Fitting a minibinder to ribosomal RNA methyltransferase H

How can a small helical protein cover a patch of oily side chains while also satisfying the charged and polar groups around it? Burying hydrocarbon is generally favorable, but a polar group stripped of its water needs a new partner. That is the problem posed by this site on ribosomal RNA large subunit methyltransferase H from Bacteroidota.

Target sequence: MKITLLNMGKISDSYLKEGIEKYFGRLKHYTQIEIHDLELPAKWQKLPPLELKKKEADLQLKWIEKADCVVLLDESGRQFGSLEFSTFIQQKQLQSIRHLMFVSGGSWGFDTTIYEKAHLKISLSKMTFPHHLVRLIFLEQLYRAFTLLRNEPYHNA

Starting minibinder, 94 residues: SSEAERIKQRTLRRVRALGPPELAASFEKVADELVQGYEESLERQLAAVEAAGGEDVEARKEAVRRELIRNLERLMRISAPIFLELVRDRLAAQ

Predicted structure:
Amino acid sequence: MKITLLNMGKISDSYLKEGIEKYFGRLKHYTQIEIHDLELPAKWQKLPPLELKKKEADLQLKWIEKADCVVLLDESGRQFGSLEFSTFIQQKQLQSIRHLMFVSGGSWGFDTTIYEKAHLKISLSKMTFPHHLVRLIFLEQLYRAFTLLRNEPYHNA
Amino acid sequence: SSEAERIKQRTLRRVRALGPPELAASFEKVADELVQGYEESLERQLAAVEAAGGEDVEARKEAVRRELIRNLERLMRISAPIFLELVRDRLAAQ
């Protein structure tokens, strides 16, 4: 099963980049994984929130069409504990899903068309937090899910 | 001070004690953003509960407060070890 994490924007903070690279490297030993950071042209970044989300959706839809199962990372989604998330990943493997895609939105969330195309929503948190942290938190949680599935020790600090 | 501020300060003390100043400063920015997100969500969700009205408004508000504090604690618990592990890896590479 291939897993893709699709994001809006790039990470500039060096410690966040380091953490993302660390967990991405660990995950490559468990699954085929890709990370794609979509960017809007600077001219569109000043658009009102509704128009900005529509432009983001135009980019996201091109990627979403490629996946067999599309999961939005959204605060309105179901919140999983670590064991529940590991079970979710296992169920997608058992269902023979070839391409599982997780999508994180920009600062204003998702356009209606993205909600309509998605198969599921999960929540990393019921509180708002910066979208640039979503990548790091998600990758850590995904790594934890794989260590649980393989009954392996999780590396803790 | 709020419970959110106490959670932030407890977590920052641990990171500052174990990490170099630049890592602690980077984590402090993350912690501040998490507290801000908590405060924004709390204000918005409490206002939504009040506007919806109905039975048990105060109990539903209290449930929102407890859930959001749990989420803040969880995000701090996930984030702090990530930064502490980066410190350990840098020390091992020296």

Every structure and outcome here is a computer's prediction, and none is a laboratory measurement. Each design makes swaps in the baseline, the best binder so far, beginning with the starting sequence.

Problem: What comes of E33H/L34R/L72F? Binder E33 touches target P130 and hydrogen-bonds to H132. L34 rests on target M127, F129 and L133, and L72 on M127.

Solution: The trio is predicted to weaken binding greatly, and no reliable bound arrangement emerges. Putting arginine's charge against oily side chains is a plausible cause, though the swaps are not separated.

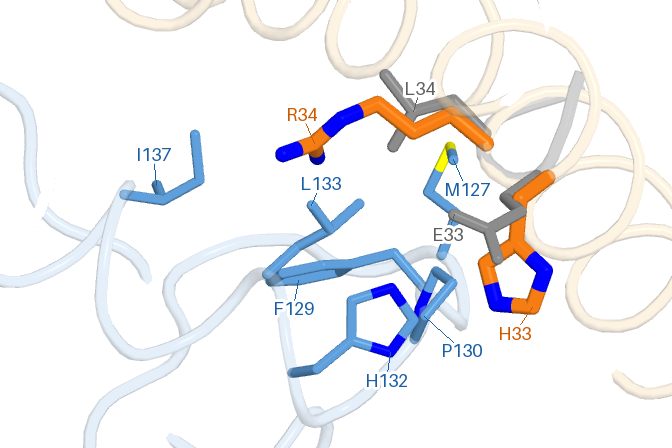
L34R and E33H overlaid on the earlier pose near target M127, F129, P130, H132 and L133, with old side chains gray, new ones orange and target residues blue. In every panel, a dashed line is a polar contact in that particular model; the description keeps to bonds found in a majority of the models.

Problem: How does G37N/I82L/R88L fare? Binder I82 sits against target Y23, L136 and E140, while G37 only grazes target M127 and T128, and R88 target A157.

Solution: It underperforms badly in silico and cannot be placed with confidence. Crowding at position 37 or altered branching at 82 could be responsible.

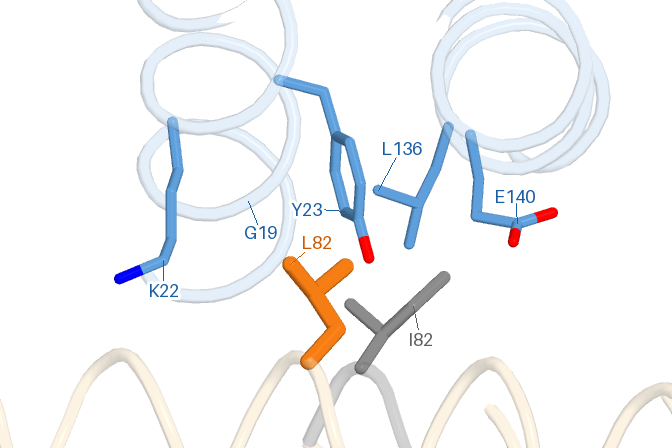
I82L beside target Y23, L136 and E140.

Problem: What about L84F, at a leucine in the binder's third helix that has no lasting target contact?

Solution: It is predicted to be harmless, with no real gain, so the baseline stays. Phenylalanine finds no steady partner either, which probably explains the tie.

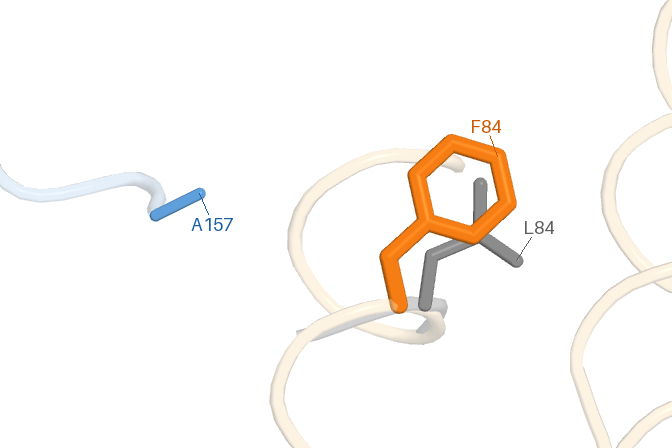
L84F with target A157.

Problem: What happens with E22K/L84F/E85D? Binder E22 touches target Y15, and L84 has no regular partner. E85 contacts target K22, hydrogen-bonds to Y23 and forms a salt bridge with R26.

Solution: This design is predicted to strengthen binding and becomes the baseline. The binder shifts, and F84 now lies against target Y15, E18, G19 and L136, its backbone hydrogen-bonding to R26. Binder K22 has no steady contact, and D85 only brushes target K22 and R26. Since L84F alone brings no gain, one or both companion swaps seem to matter, perhaps by letting the ring reach the target.

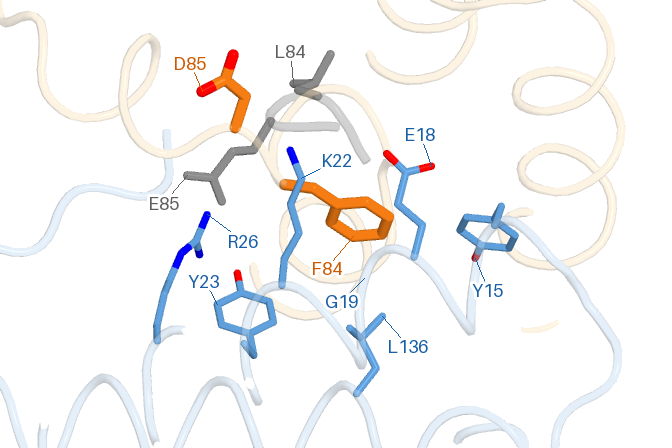
E85D and L84F among target Y15, E18, K22, Y23, R26 and L136.

Problem: Where does E40R/R74Q/D89M lead? Binder E40 skims target T128, R74 skims target L124, I137 and Q141, and D89 holds no steady contact.

Solution: These swaps are expected to reduce affinity sharply. M89 reaches target K22, but R40 and Q74 lack partners, and the binder loses hydrogen bonds from N71 to the target's K126 backbone and from its S79 backbone to target Y15. Changing three charges may unsettle the wider fit.

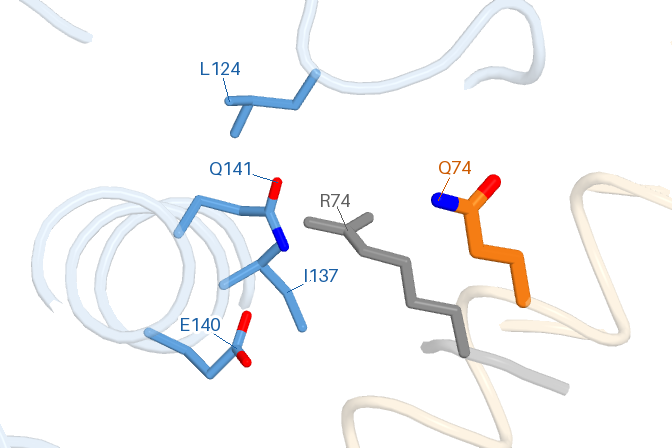
R74Q near target L124, I137, E140 and Q141.

Problem: What does L72M do, where the binder's leucine leans on target M127?

Solution: Predicted binding is about unchanged, and the swap is not kept. Methionine still meets M127, suggesting that a similarly sized oily chain serves here, although binder N71 loses its bond to the target's K126 backbone.

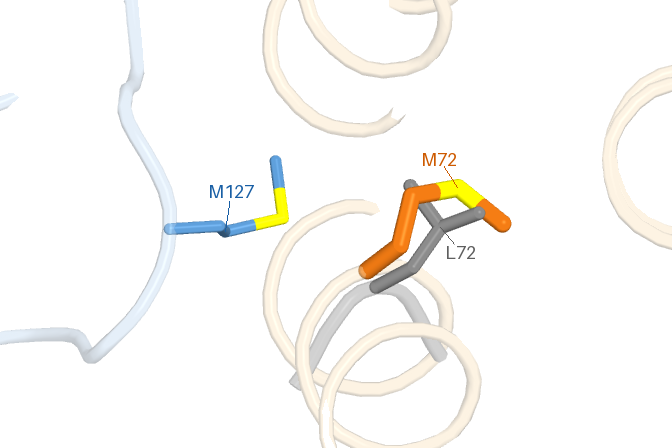
L72M beside target M127.

Problem: What follows from F84L, which replaces the ring lying against target Y15, E18, G19 and L136?

Solution: The reversal is predicted to diminish binding greatly. L84 keeps no steady contact, and binder V30 and S79 let go of target Y15. In this baseline, the broad ring appears to support an arrangement that leucine cannot.

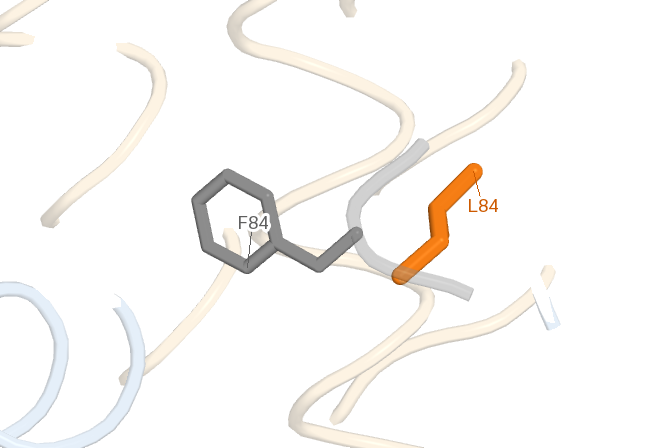
F84L, with the old binder overlaid on the new pose.

Problem: How does the site respond to I78R, at a third-helix isoleucine touching target L136 and E140?

Solution: The swap is predicted to be very harmful, leaving no dependable pose. Arginine could in principle pair with E140, but its length and charge probably suit this partly oily spot poorly.

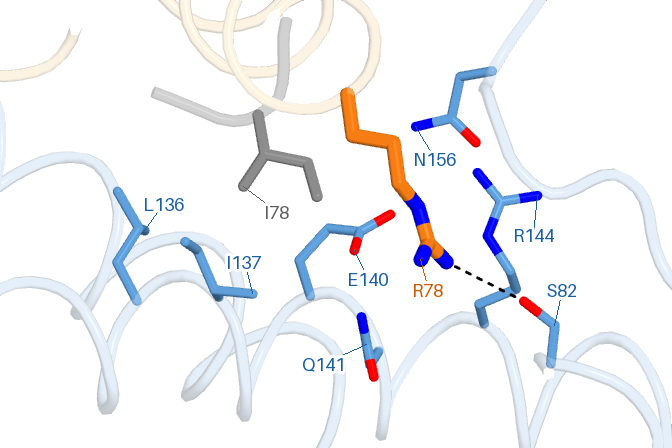
I78R near target L136, I137, E140, Q141 and R144.

Problem: What is the effect of L34V/S41E/L72F? Binder L34 contacts target L133, while S41 and L72 both meet target M127. S41 also hydrogen-bonds to the backbone and side chain of target T128.

Solution: The design underperforms by a wide margin in silico. V34 and F72 make only glancing contact, and E41 stays on M127 without bonding to T128. Binder Q45, E67 and L68 also lose contacts with target K126 and M127, suggesting a looser grip on this loop.

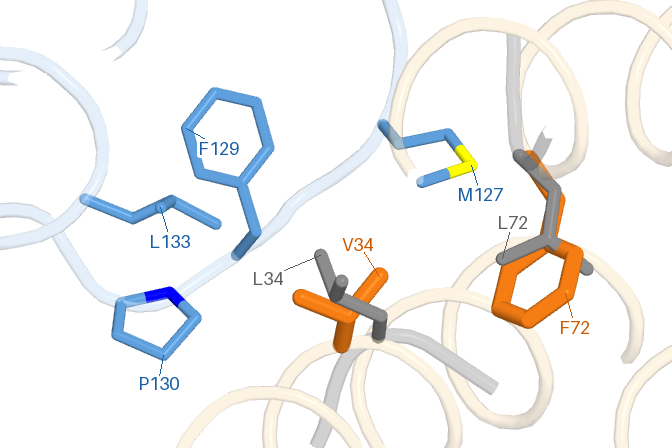
L34V and L72F with target M127, F129, P130 and L133.

Problem: And S26H/G37I/S41K, all in the second helix? Binder S26 touches target Y15, G37 brushes target M127 and T128, and S41 contacts M127 while bonding to T128.

Solution: Together they are predicted to weaken binding severely, and the binder's placement becomes uncertain. Each enlarges a small residue facing the target, which may keep the helix from approaching closely.

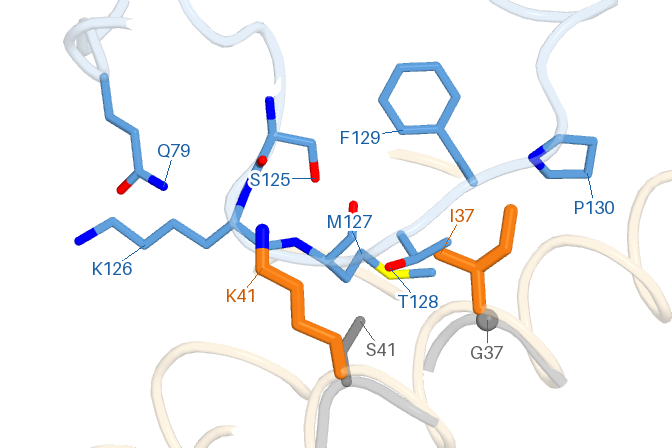
S41K and G37I overlaid on the earlier pose near target K126, M127, T128 and F129.

Problem: What does S41M do alone, replacing the serine that touches target M127 and bonds to T128?

Solution: It is expected to reduce affinity greatly, with no trustworthy pose. Methionine is longer and lacks the hydroxyl. A need for a small hydrogen-bonding group would also fit the designs carrying glutamate or lysine here.

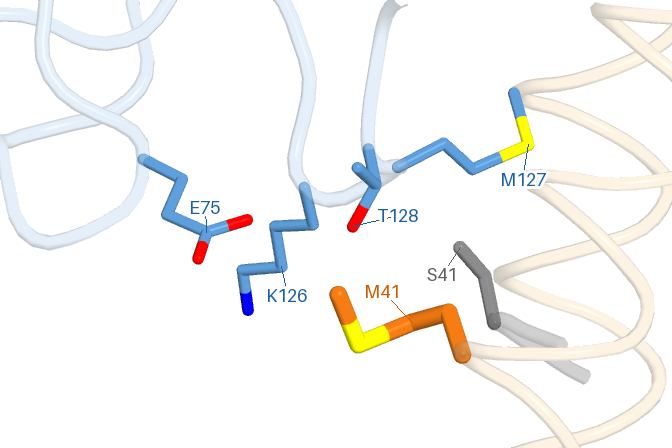
S41M near target E75, K126, M127 and T128.

Problem: How does V30H turn out, at a second-helix valine nestled against target Y15 and L133?

Solution: Histidine is predicted to be very harmful. Yet it keeps both contacts, reaches target L16 and hydrogen-bonds to target D13. The contacts do not explain the result, though partly burying a polar ring may cost more than they repay.

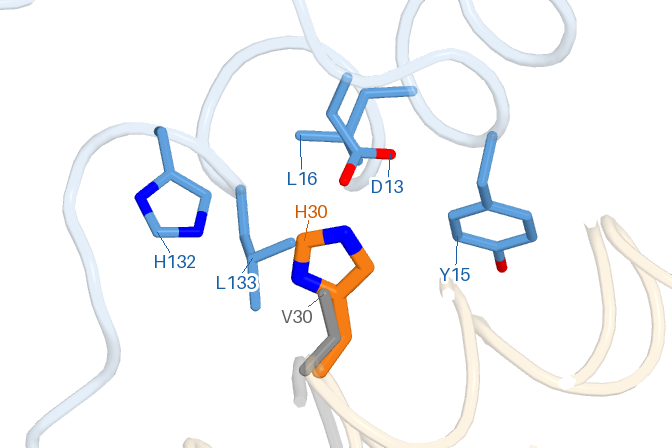
V30H among target D13, Y15, L16 and L133.

Problem: What results from L23I/E40A/F83I? Binder L23 rests on target Y15, E40 grazes target T128, and F83 lightly meets target Y23 and N156.

Solution: The design underperforms in silico. None of the new side chains holds a steady contact. Lost packing on Y15 may contribute, but no swap can be singled out.

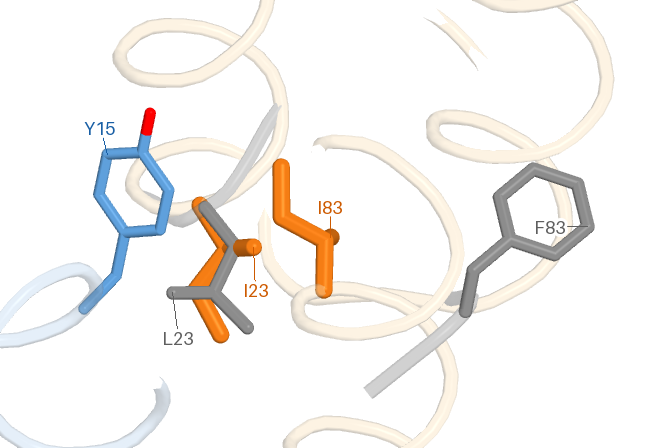
F83I and L23I with target Y15, the old binder overlaid on the new pose.

Problem: What about R90F, late in the third helix, where arginine lies against target H155?

Solution: The swap is predicted to diminish binding sharply, despite contacts gained elsewhere. F90 finds no lasting partner, so a charged, water-friendly group seems to have been traded for an idle oily ring.

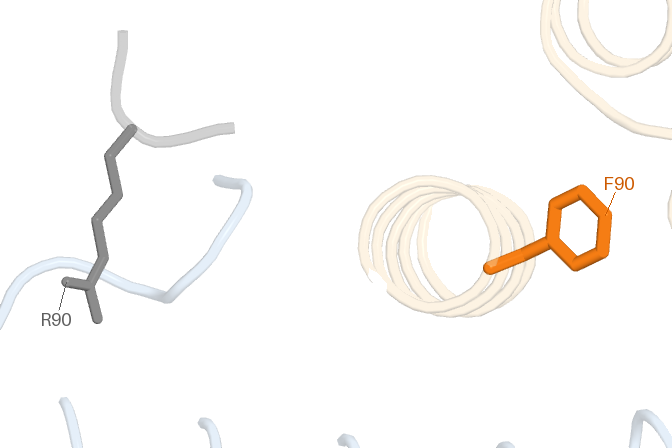
R90F, with the old binder superimposed on the new pose.

Problem: How does R90Y compare with the baseline, replacing the same arginine beside target H155?

Solution: It too is predicted to weaken binding greatly. Tyrosine has no steady contact despite its hydroxyl. Both results suggest that arginine's charge or flexible reach matters here.

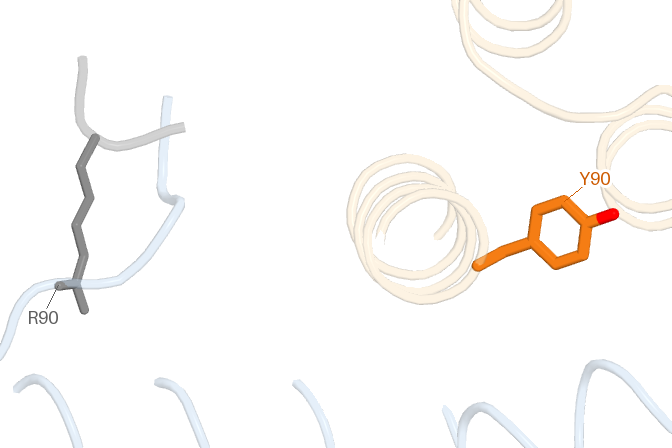
R90Y, with the old binder aligned to the new pose.

Problem: What comes of R16E/S79L/F84L? Binder R16, in the first helix, has no regular target contact. The S79 backbone bonds to target Y15, and F84 covers target Y15, E18, G19 and L136.

Solution: The combination is predicted to be harmless, and the baseline stays. E16 and L84 lack steady partners, but L79 settles on target L136 and I137. That oily contact may offset the large cost of F84L alone, although R16E could also contribute.

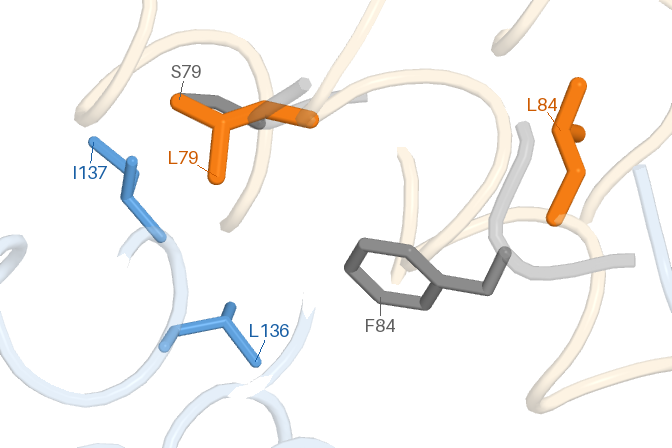
F84L and S79L with target L136 and I137, the old binder overlaid on the new pose.

Problem: What does F84M do, putting a flexible chain where the ring meets target Y15, E18, G19 and L136?

Solution: It is expected to reduce affinity steeply. Like leucine, methionine makes no lasting contact, so oiliness alone seems unable to replace the ring in this baseline.

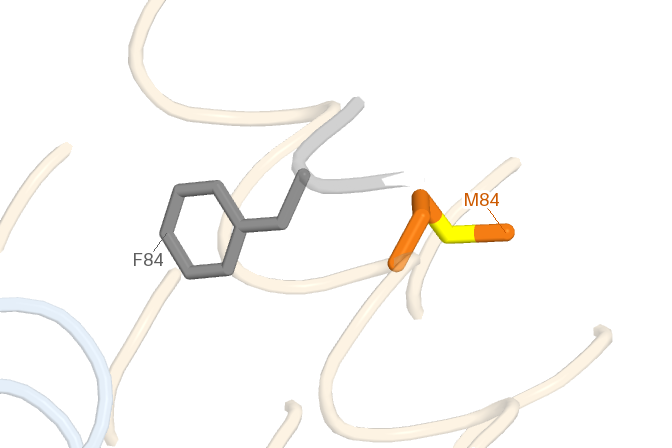
F84M, with the old binder superimposed on the new pose.

Problem: How does P81T fare, at a third-helix proline touching target Y15?

Solution: It is predicted to boost binding and becomes the baseline. T81 meets target Y154. In the binder's second helix, S26 gains a hydrogen bond to the target's Y15 backbone, F27 reaches Y15, and V30 reaches target L16. Threonine restores the backbone NH that proline lacks, which may let the helices seat better.

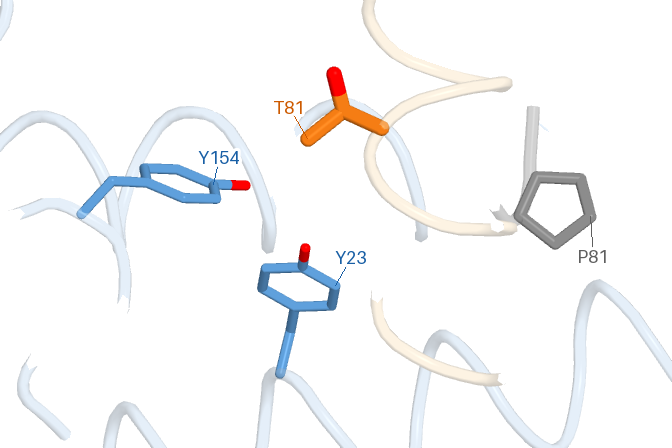
P81T with target Y23 and Y154, the old binder overlaid on the new pose.

The best design overall carries E22K/P81T/L84F/E85D. It far outperforms the start in silico, and its interface is predicted with confidence.

Final sequence: SSEAERIKQRTLRRVRALGPPKLAASFEKVADELVQGYEESLERQLAAVEAAGGEDVEARKEAVRRELIRNLERLMRISATIFFDLVRDRLAAQ

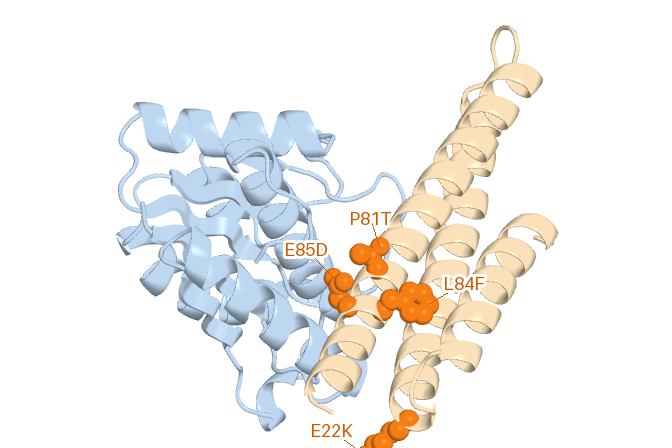
The whole final complex, with the target pale blue, the binder pale orange and side chains that differ from the start as orange spheres.

What does this target want from a binder? The predictions favor an oily face built from two helices. Binder L34, Y38, L68, L72 and L75 together cover target M127, F129 and L133, while I78 and I82 cover target L136 and I137. Binder L23, F27, V30, F83 and L86 gather around target Y15.

Polar partners complete the modelled fit. Binder S41, R44, Q45 and N71 hydrogen-bond to the target loop from S125 to T128. Binder D85, D89 and R90 pair with the opposite charges of target R26, K22 and E18, respectively. Threonine is favored over proline at 81. Phenylalanine is favored at 84 alongside E22K/E85D, but its role depends on context: it has no steady contact in the final model, and leucine is tolerated when R16E/S79L accompanies it.

The predictions therefore favor keeping a small hydroxyl at binder position 41, compact oily side chains at 30 and 78, and arginine at 90. They argue against long side chains at 41, histidine at 30, arginine at 78 and aromatic rings at 90. Charge at 34 and bulk at 37 or 72 also look best avoided, though that evidence comes only from combined swaps.